# Substitutions in a minibinder against a Micrococcaceae cupin protein

The target is an (S)-ureidoglycine aminohydrolase cupin domain-containing protein from Micrococcaceae.

Target sequence: MNTSTAPDPAPVRHRQRRTINTARIVLEHDPVPPGHVPGEPSSAAKRLGEIFGVEIGLWEMSQGAMSDVEAEELFVVLSGSATVQVHATNGFEAAELRLMPGTVCHLSEGMHTTWTLHEPLRKMYLVSAD

Starting binder sequence: DKELDQIAINIDIAVARLNQLLEQGKVPERPAKSLLRQFRRLKRKIEAKAPPSQREIILGEGEEFFSRYKFMVERYGN

All structures and binding effects here are computed rather than measured.

## 1. What does p.Arg68Glu do?

Result: The design is far less likely to bind, by the model. In the starting binder, Arg68 on helix 3 lies against target Asp68 and forms a salt bridge with it. Glutamate yields no reliable model of the complex, probably because it brings two negative charges together. Arg68 stays.

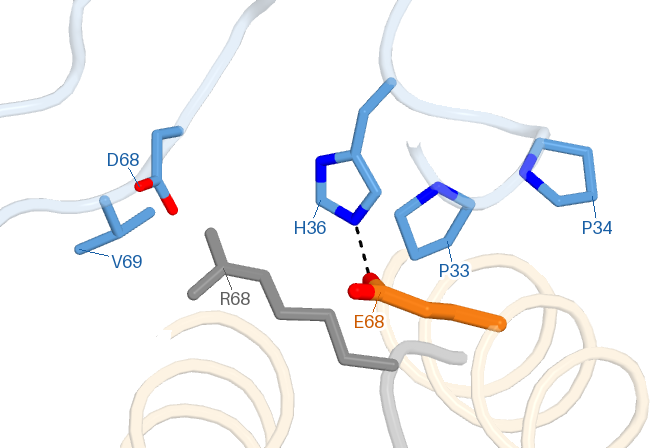
Binder p.Arg68Glu, old side chain in gray and new in orange, with target Pro33, His36, Asp68 and Val69 in blue. Throughout, dashed lines are the polar contacts of just the one model drawn; the text follows the consensus of the predictions, so the two can differ.

## 2. How does p.Ile57Ser fare?

Result: Predicted binding is reduced. Binder Ile57, on helix 3, rests against target Asn90, whereas the serine variant cannot be placed with confidence. Serine may be too small to fill this space, and the substitution is dropped.

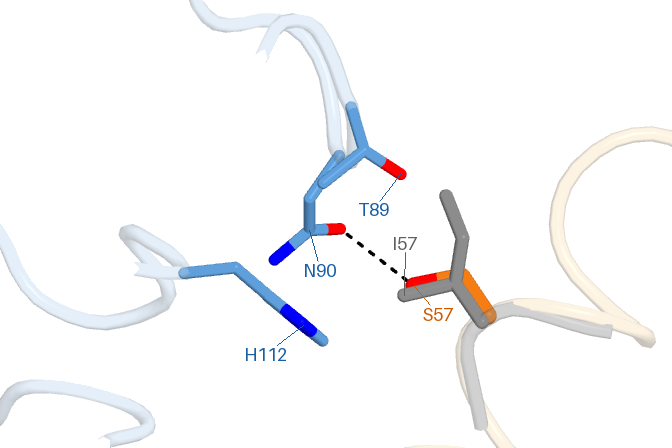
Binder p.Ile57Ser beside target Thr89, Asn90 and His112.

## 3. What follows from p.Arg68Lys?

Result: The calculation strongly favors it, and this design becomes the parent sequence. Binder Lys68 keeps the salt bridge to target Asp68 without arginine's close packing. Elsewhere, binder Gln38 gains a hydrogen bond to that aspartate, and binder Glu61 settles against target His112. A slimmer positive side chain may let its neighbors fit more closely.

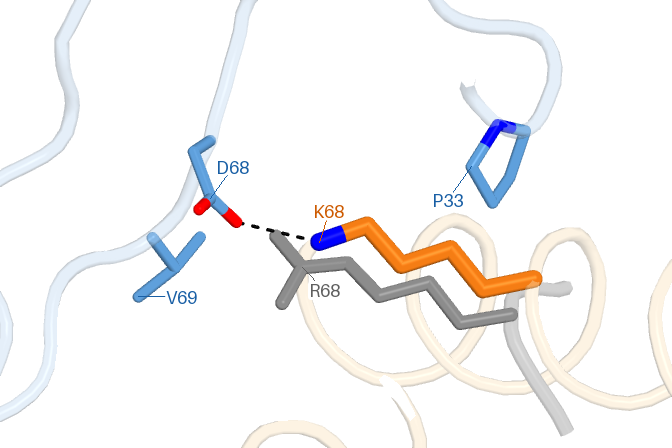
Binder p.Arg68Lys with target Pro33, Asp68 and Val69.

## 4. Does p.Lys45His make a difference?

Result: Predicted binding is essentially unchanged. Lys45, on binder helix 2, hydrogen-bonds to target Asn90, which histidine only grazes. A new salt bridge between binder Arg44 and target Glu109 may offset the loss. The parent sequence keeps Lys45.

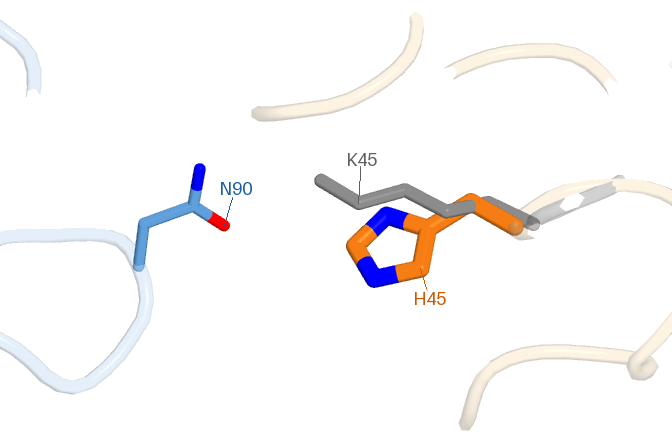
Binder p.Lys45His near target Asn90.

## 5. What happens with p.Arg75Glu?

Result: It is predicted to destabilize the complex greatly, so Arg75 remains. This helix 3 arginine leans on target Pro31, which glutamate scarcely reaches. Two distant links also disappear: the salt bridge from binder Arg30 to target Glu73, and the hydrogen bond from binder Lys45 to target Asn90. A negative charge near target Asp30 may shift the whole binder.

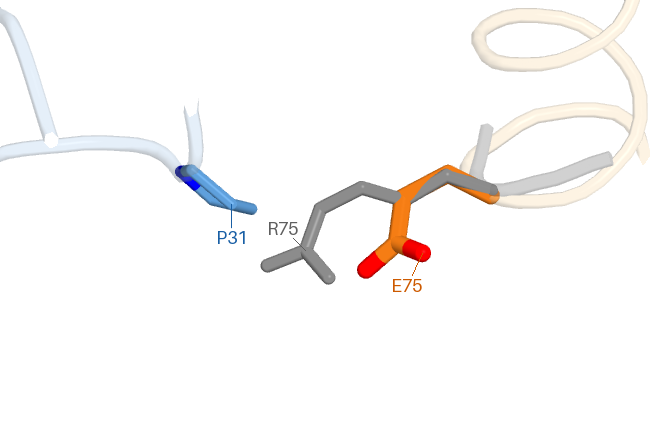
Binder p.Arg75Glu next to target Pro31.

## 6. How does p.Arg41Phe + p.Phe71Ser compare?

Result: This is a much poorer predicted binder. In the parent sequence, Arg41 on helix 2 lies along target Glu109 and pairs with its charge, while Phe71 on helix 3 covers target Pro33 and Pro34. The variant has no dependable bound structure. Losing either the salt bridge or the ring against the prolines could be responsible, and neither substitution is kept.

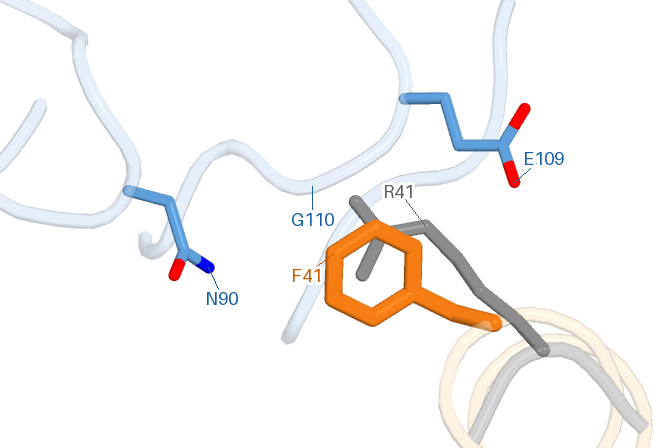
Binder p.Arg41Phe with target Asn90, Glu109 and Gly110.

## 7. What is the effect of p.Glu61Arg?

Result: The calculation strongly disfavors it. Binder Glu61, on helix 3, sits against target Val69 and His112 and hydrogen-bonds to target Asn90 and His112. With arginine, no convincing placement emerges. Its longer side chain donates hydrogen bonds where glutamate accepts them, which probably breaks this network. Glu61 stays.

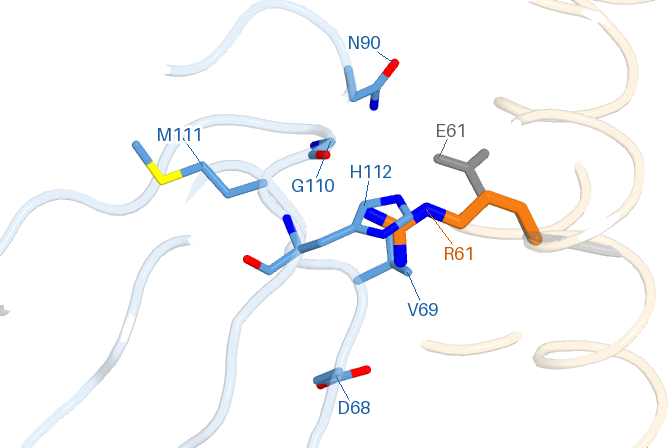
Binder p.Glu61Arg, overlaid on the parent's pose, with target Val69, Asn90 and His112.

## 8. What comes of p.Arg30Tyr + p.Glu64Lys?

Result: Predicted binding is improved, and both substitutions enter the parent sequence. On helix 2, binder Arg30 contacts target Ala45 and Tyr125 and forms a salt bridge with target Glu73. Tyrosine keeps the first two contacts, adds packing against target Trp59 and Glu73, and hydrogen-bonds to target Glu73 and Lys123. On helix 3, binder Glu64 sits near the like charge of target Asp68, whereas lysine rests against that residue.

A ring suited to an aromatic patch and relief of repulsion are both plausible causes, but this design cannot separate them. Among other shifts, binder Arg41 loses its salt bridge to target Glu109 and meets target Gly110, while binder Ile57 eases away from target Asn90.

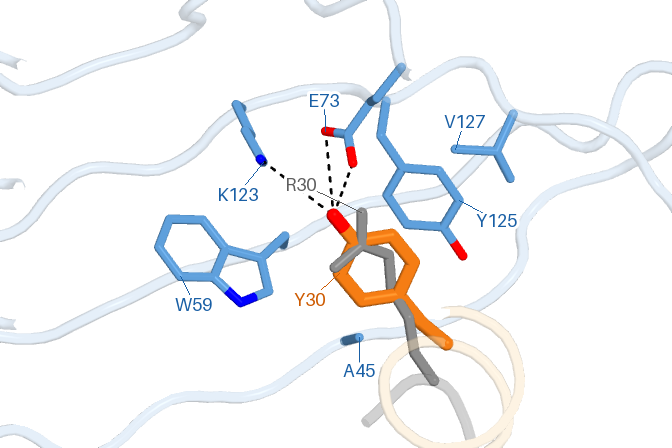
Binder p.Arg30Tyr among target Ala45, Trp59, Glu73, Lys123 and Tyr125.

## 9. Does p.Arg40Tyr change the prediction?

Result: By the model, this design is less likely to bind. Binder Arg40, on helix 2, only brushes target Asp130, and tyrosine finds no consistent partner. The contacts explain little, although longer-range attraction to the aspartate may be lost. Arg40 is retained.

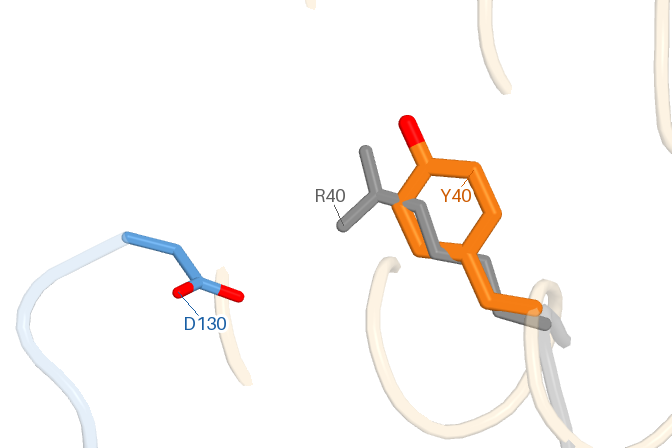
Binder p.Arg40Tyr near target Asp130.

## 10. What does p.Gln54Asn bring?

Result: The substitution is predicted to destabilize the complex and is set aside. Binder Gln54, on helix 3, just reaches target Asn90. Asparagine, one carbon shorter, makes no lasting contact, and binder Tyr30 also loses its packing against target Glu73. Reach may matter even at such a light contact.

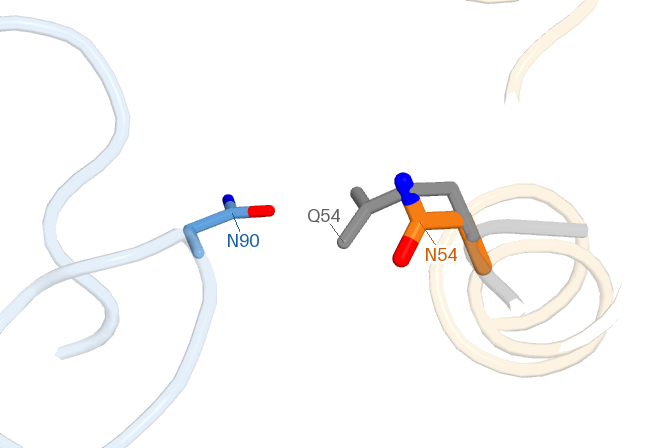
Binder p.Gln54Asn beside target Asn90.

## 11. How does p.Ile57Met perform?

Result: It gives a poorer predicted binder. Binder Ile57 lightly touches target Thr89, Asn90 and His112, while methionine presses more closely on the first two. The added contact does not explain the outcome, though ordering a flexible side chain may carry a cost. Isoleucine stays.

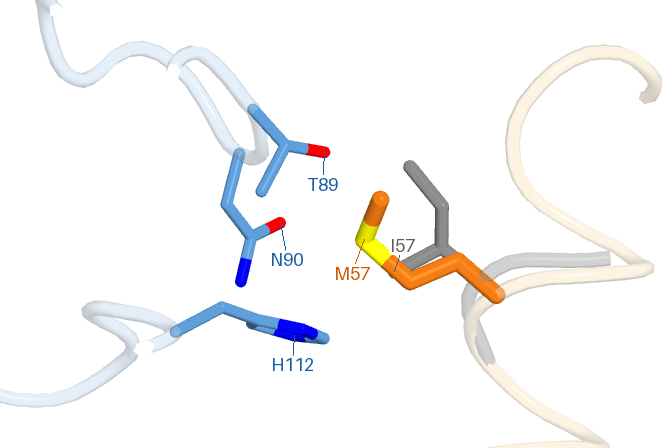
Binder p.Ile57Met with target Thr89, Asn90 and His112.

## 12. What about p.Phe71Ser + p.Arg75Lys?

Result: Predicted binding is sharply reduced. In the parent sequence, Phe71 lies against target Pro31 and Pro33, and Arg75 combines contact with target Pro31 and a salt bridge to target Asp30. Serine holds no regular contact, and lysine only skims arginine's partners. The binder appears to lose its grip on this loop, though each substitution's share is unknown. Both are dropped.

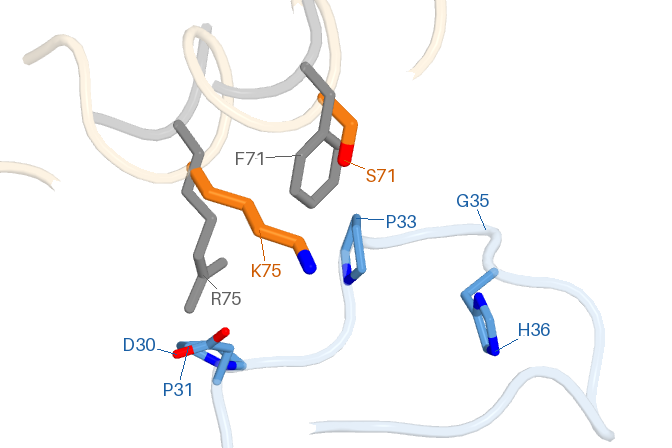
Binder p.Phe71Ser + p.Arg75Lys along target Asp30, Pro31 and Pro33.

## 13. Where does p.Ile57Thr land?

Result: The design is about as likely to bind as the parent sequence, by the model. Like binder Ile57, threonine makes only glancing contact with target Thr89, Asn90 and His112. Both branch at the beta carbon, unlike serine and methionine, so shape may count for more than hydrophobicity here. Ile57 is kept.

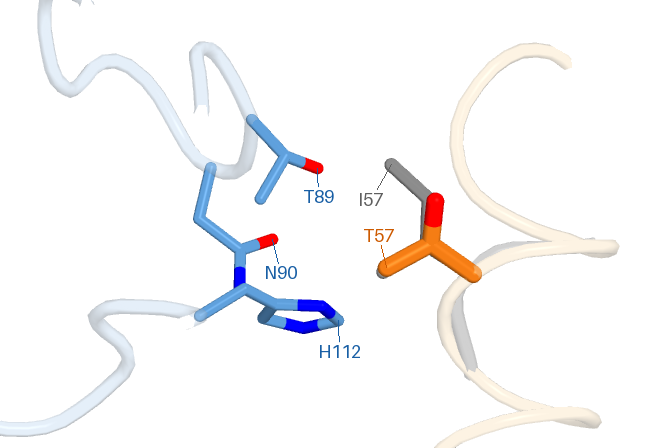
Binder p.Ile57Thr facing target Thr89, Asn90 and His112.

## 14. What does p.Arg41Tyr do?

Result: It is predicted to stabilize the complex and joins the parent sequence. Binder Tyr41 preserves arginine's contacts with target Glu109 and Gly110, adds target Val69, and hydrogen-bonds to target Asn90. That asparagine also gains a hydrogen bond from binder Gln54 and packing from binder Ile57, although binder Tyr30 lets go of target Glu73. A ring tipped with a hydroxyl seems to suit this partly nonpolar, partly polar surface.

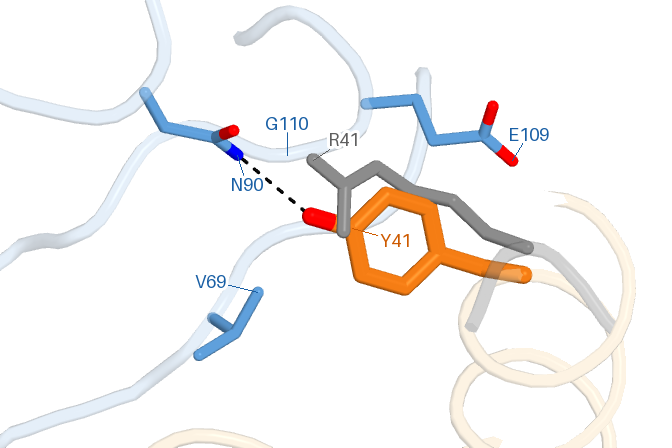
Binder p.Arg41Tyr among target Val69, Asn90, Glu109 and Gly110.

## 15. How does p.Tyr41Arg + p.Ile57Leu fare?

Result: The pair is heavily disfavored by the calculation and is not adopted. Binder Arg41 forms a salt bridge with target Glu109 but gives up tyrosine's contacts with target Val69 and Asn90. Binder Leu57 meets that asparagine as isoleucine does, while binder Gln54 loses its hydrogen bond to it. Design 14 suggests that removing tyrosine explains part of the decline, but leucine is not tested alone.

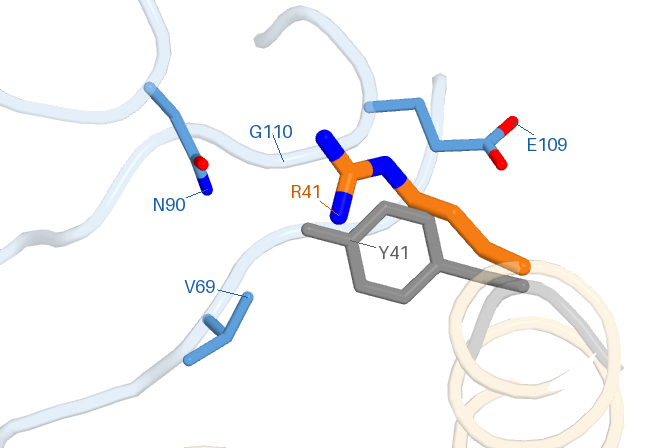
Binder p.Tyr41Arg with target Val69, Asn90, Glu109 and Gly110.

## 16. What follows from p.Phe65Trp?

Result: This is a far poorer predicted binder, so Phe65 remains. Either ring at this helix 3 position rests on target Val69, but with tryptophan, binder Tyr41 loses its own contact with that valine. Binder Lys33 also comes near the like charge of target Arg47, while gaining a salt bridge to target Glu55. The larger ring may crowd a shared surface.

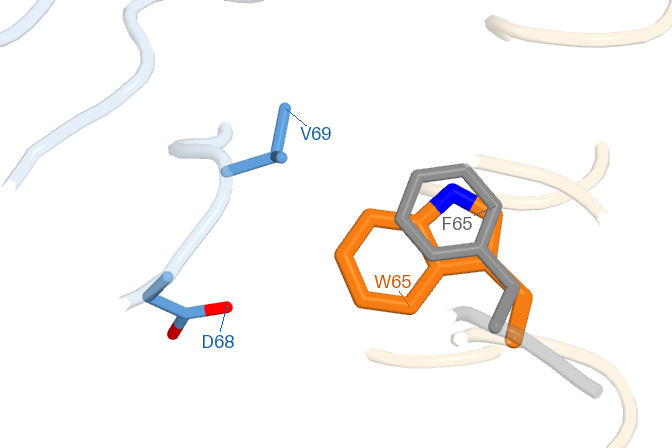
Binder p.Phe65Trp beside target Asp68 and Val69.

## 17. What happens with p.Tyr41Lys?

Result: Predicted binding is greatly reduced, and Tyr41 stays. Of its four target partners, Val69, Asn90, Glu109 and Gly110, lysine keeps only Glu109. Binder Gln38, Arg44 and Gln54 also lose their polar links to target Asp68, Glu109 and Asn90, respectively. Despite a few gains elsewhere, a flexible positive side chain appears unable to replace the ring and its hydroxyl.

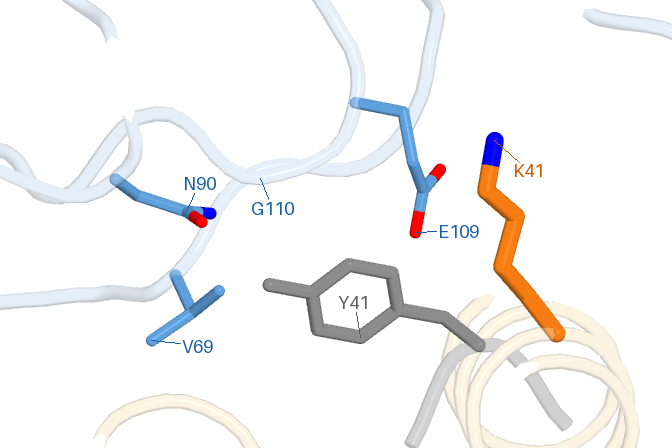
Binder p.Tyr41Lys near target Val69, Asn90, Glu109 and Gly110.

## What this target wants from a binder

Design 14 ranks highest, carrying p.Arg30Tyr + p.Arg41Tyr + p.Glu64Lys + p.Arg68Lys. It is a far better predicted binder than the start, with a confidently modelled interface.

Final binder sequence: DKELDQIAINIDIAVARLNQLLEQGKVPEYPAKSLLRQFRYLKRKIEAKAPPSQREIILGEGEKFFSKYKFMVERYGN

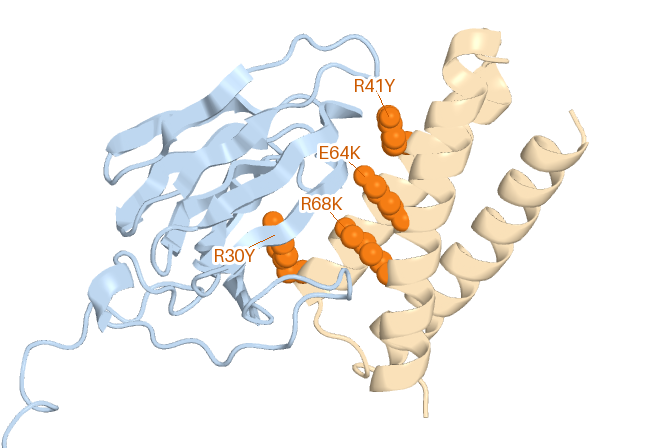
The whole final complex, with the target in pale blue, the binder in pale orange and side chains that differ from the start as orange spheres.

The predictions favor an interface built from binder helices 2 and 3 around target Asp68, Val69, Asn90 and His112. At its center, they prefer tyrosine at binder position 41 over arginine or lysine, glutamate at 61 for hydrogen bonding, and phenylalanine at 65 over the bulkier tryptophan. Lysine is the preferred positive charge at binder position 68.

Toward the edges, the calculations support binder Phe71 and Arg75 against the target's proline-rich loop, a beta-branched residue at 57, glutamine's reach at 54 and arginine at 40. Binder Tyr30 and Lys64 are favored as a pair, with their separate contributions unresolved.

The predictions argue against reversing the charge at binder positions 61, 68 or 75, and against assuming that more contact or another salt bridge must help. They favor side chains that match the local charge and leave room for their neighbors' contacts.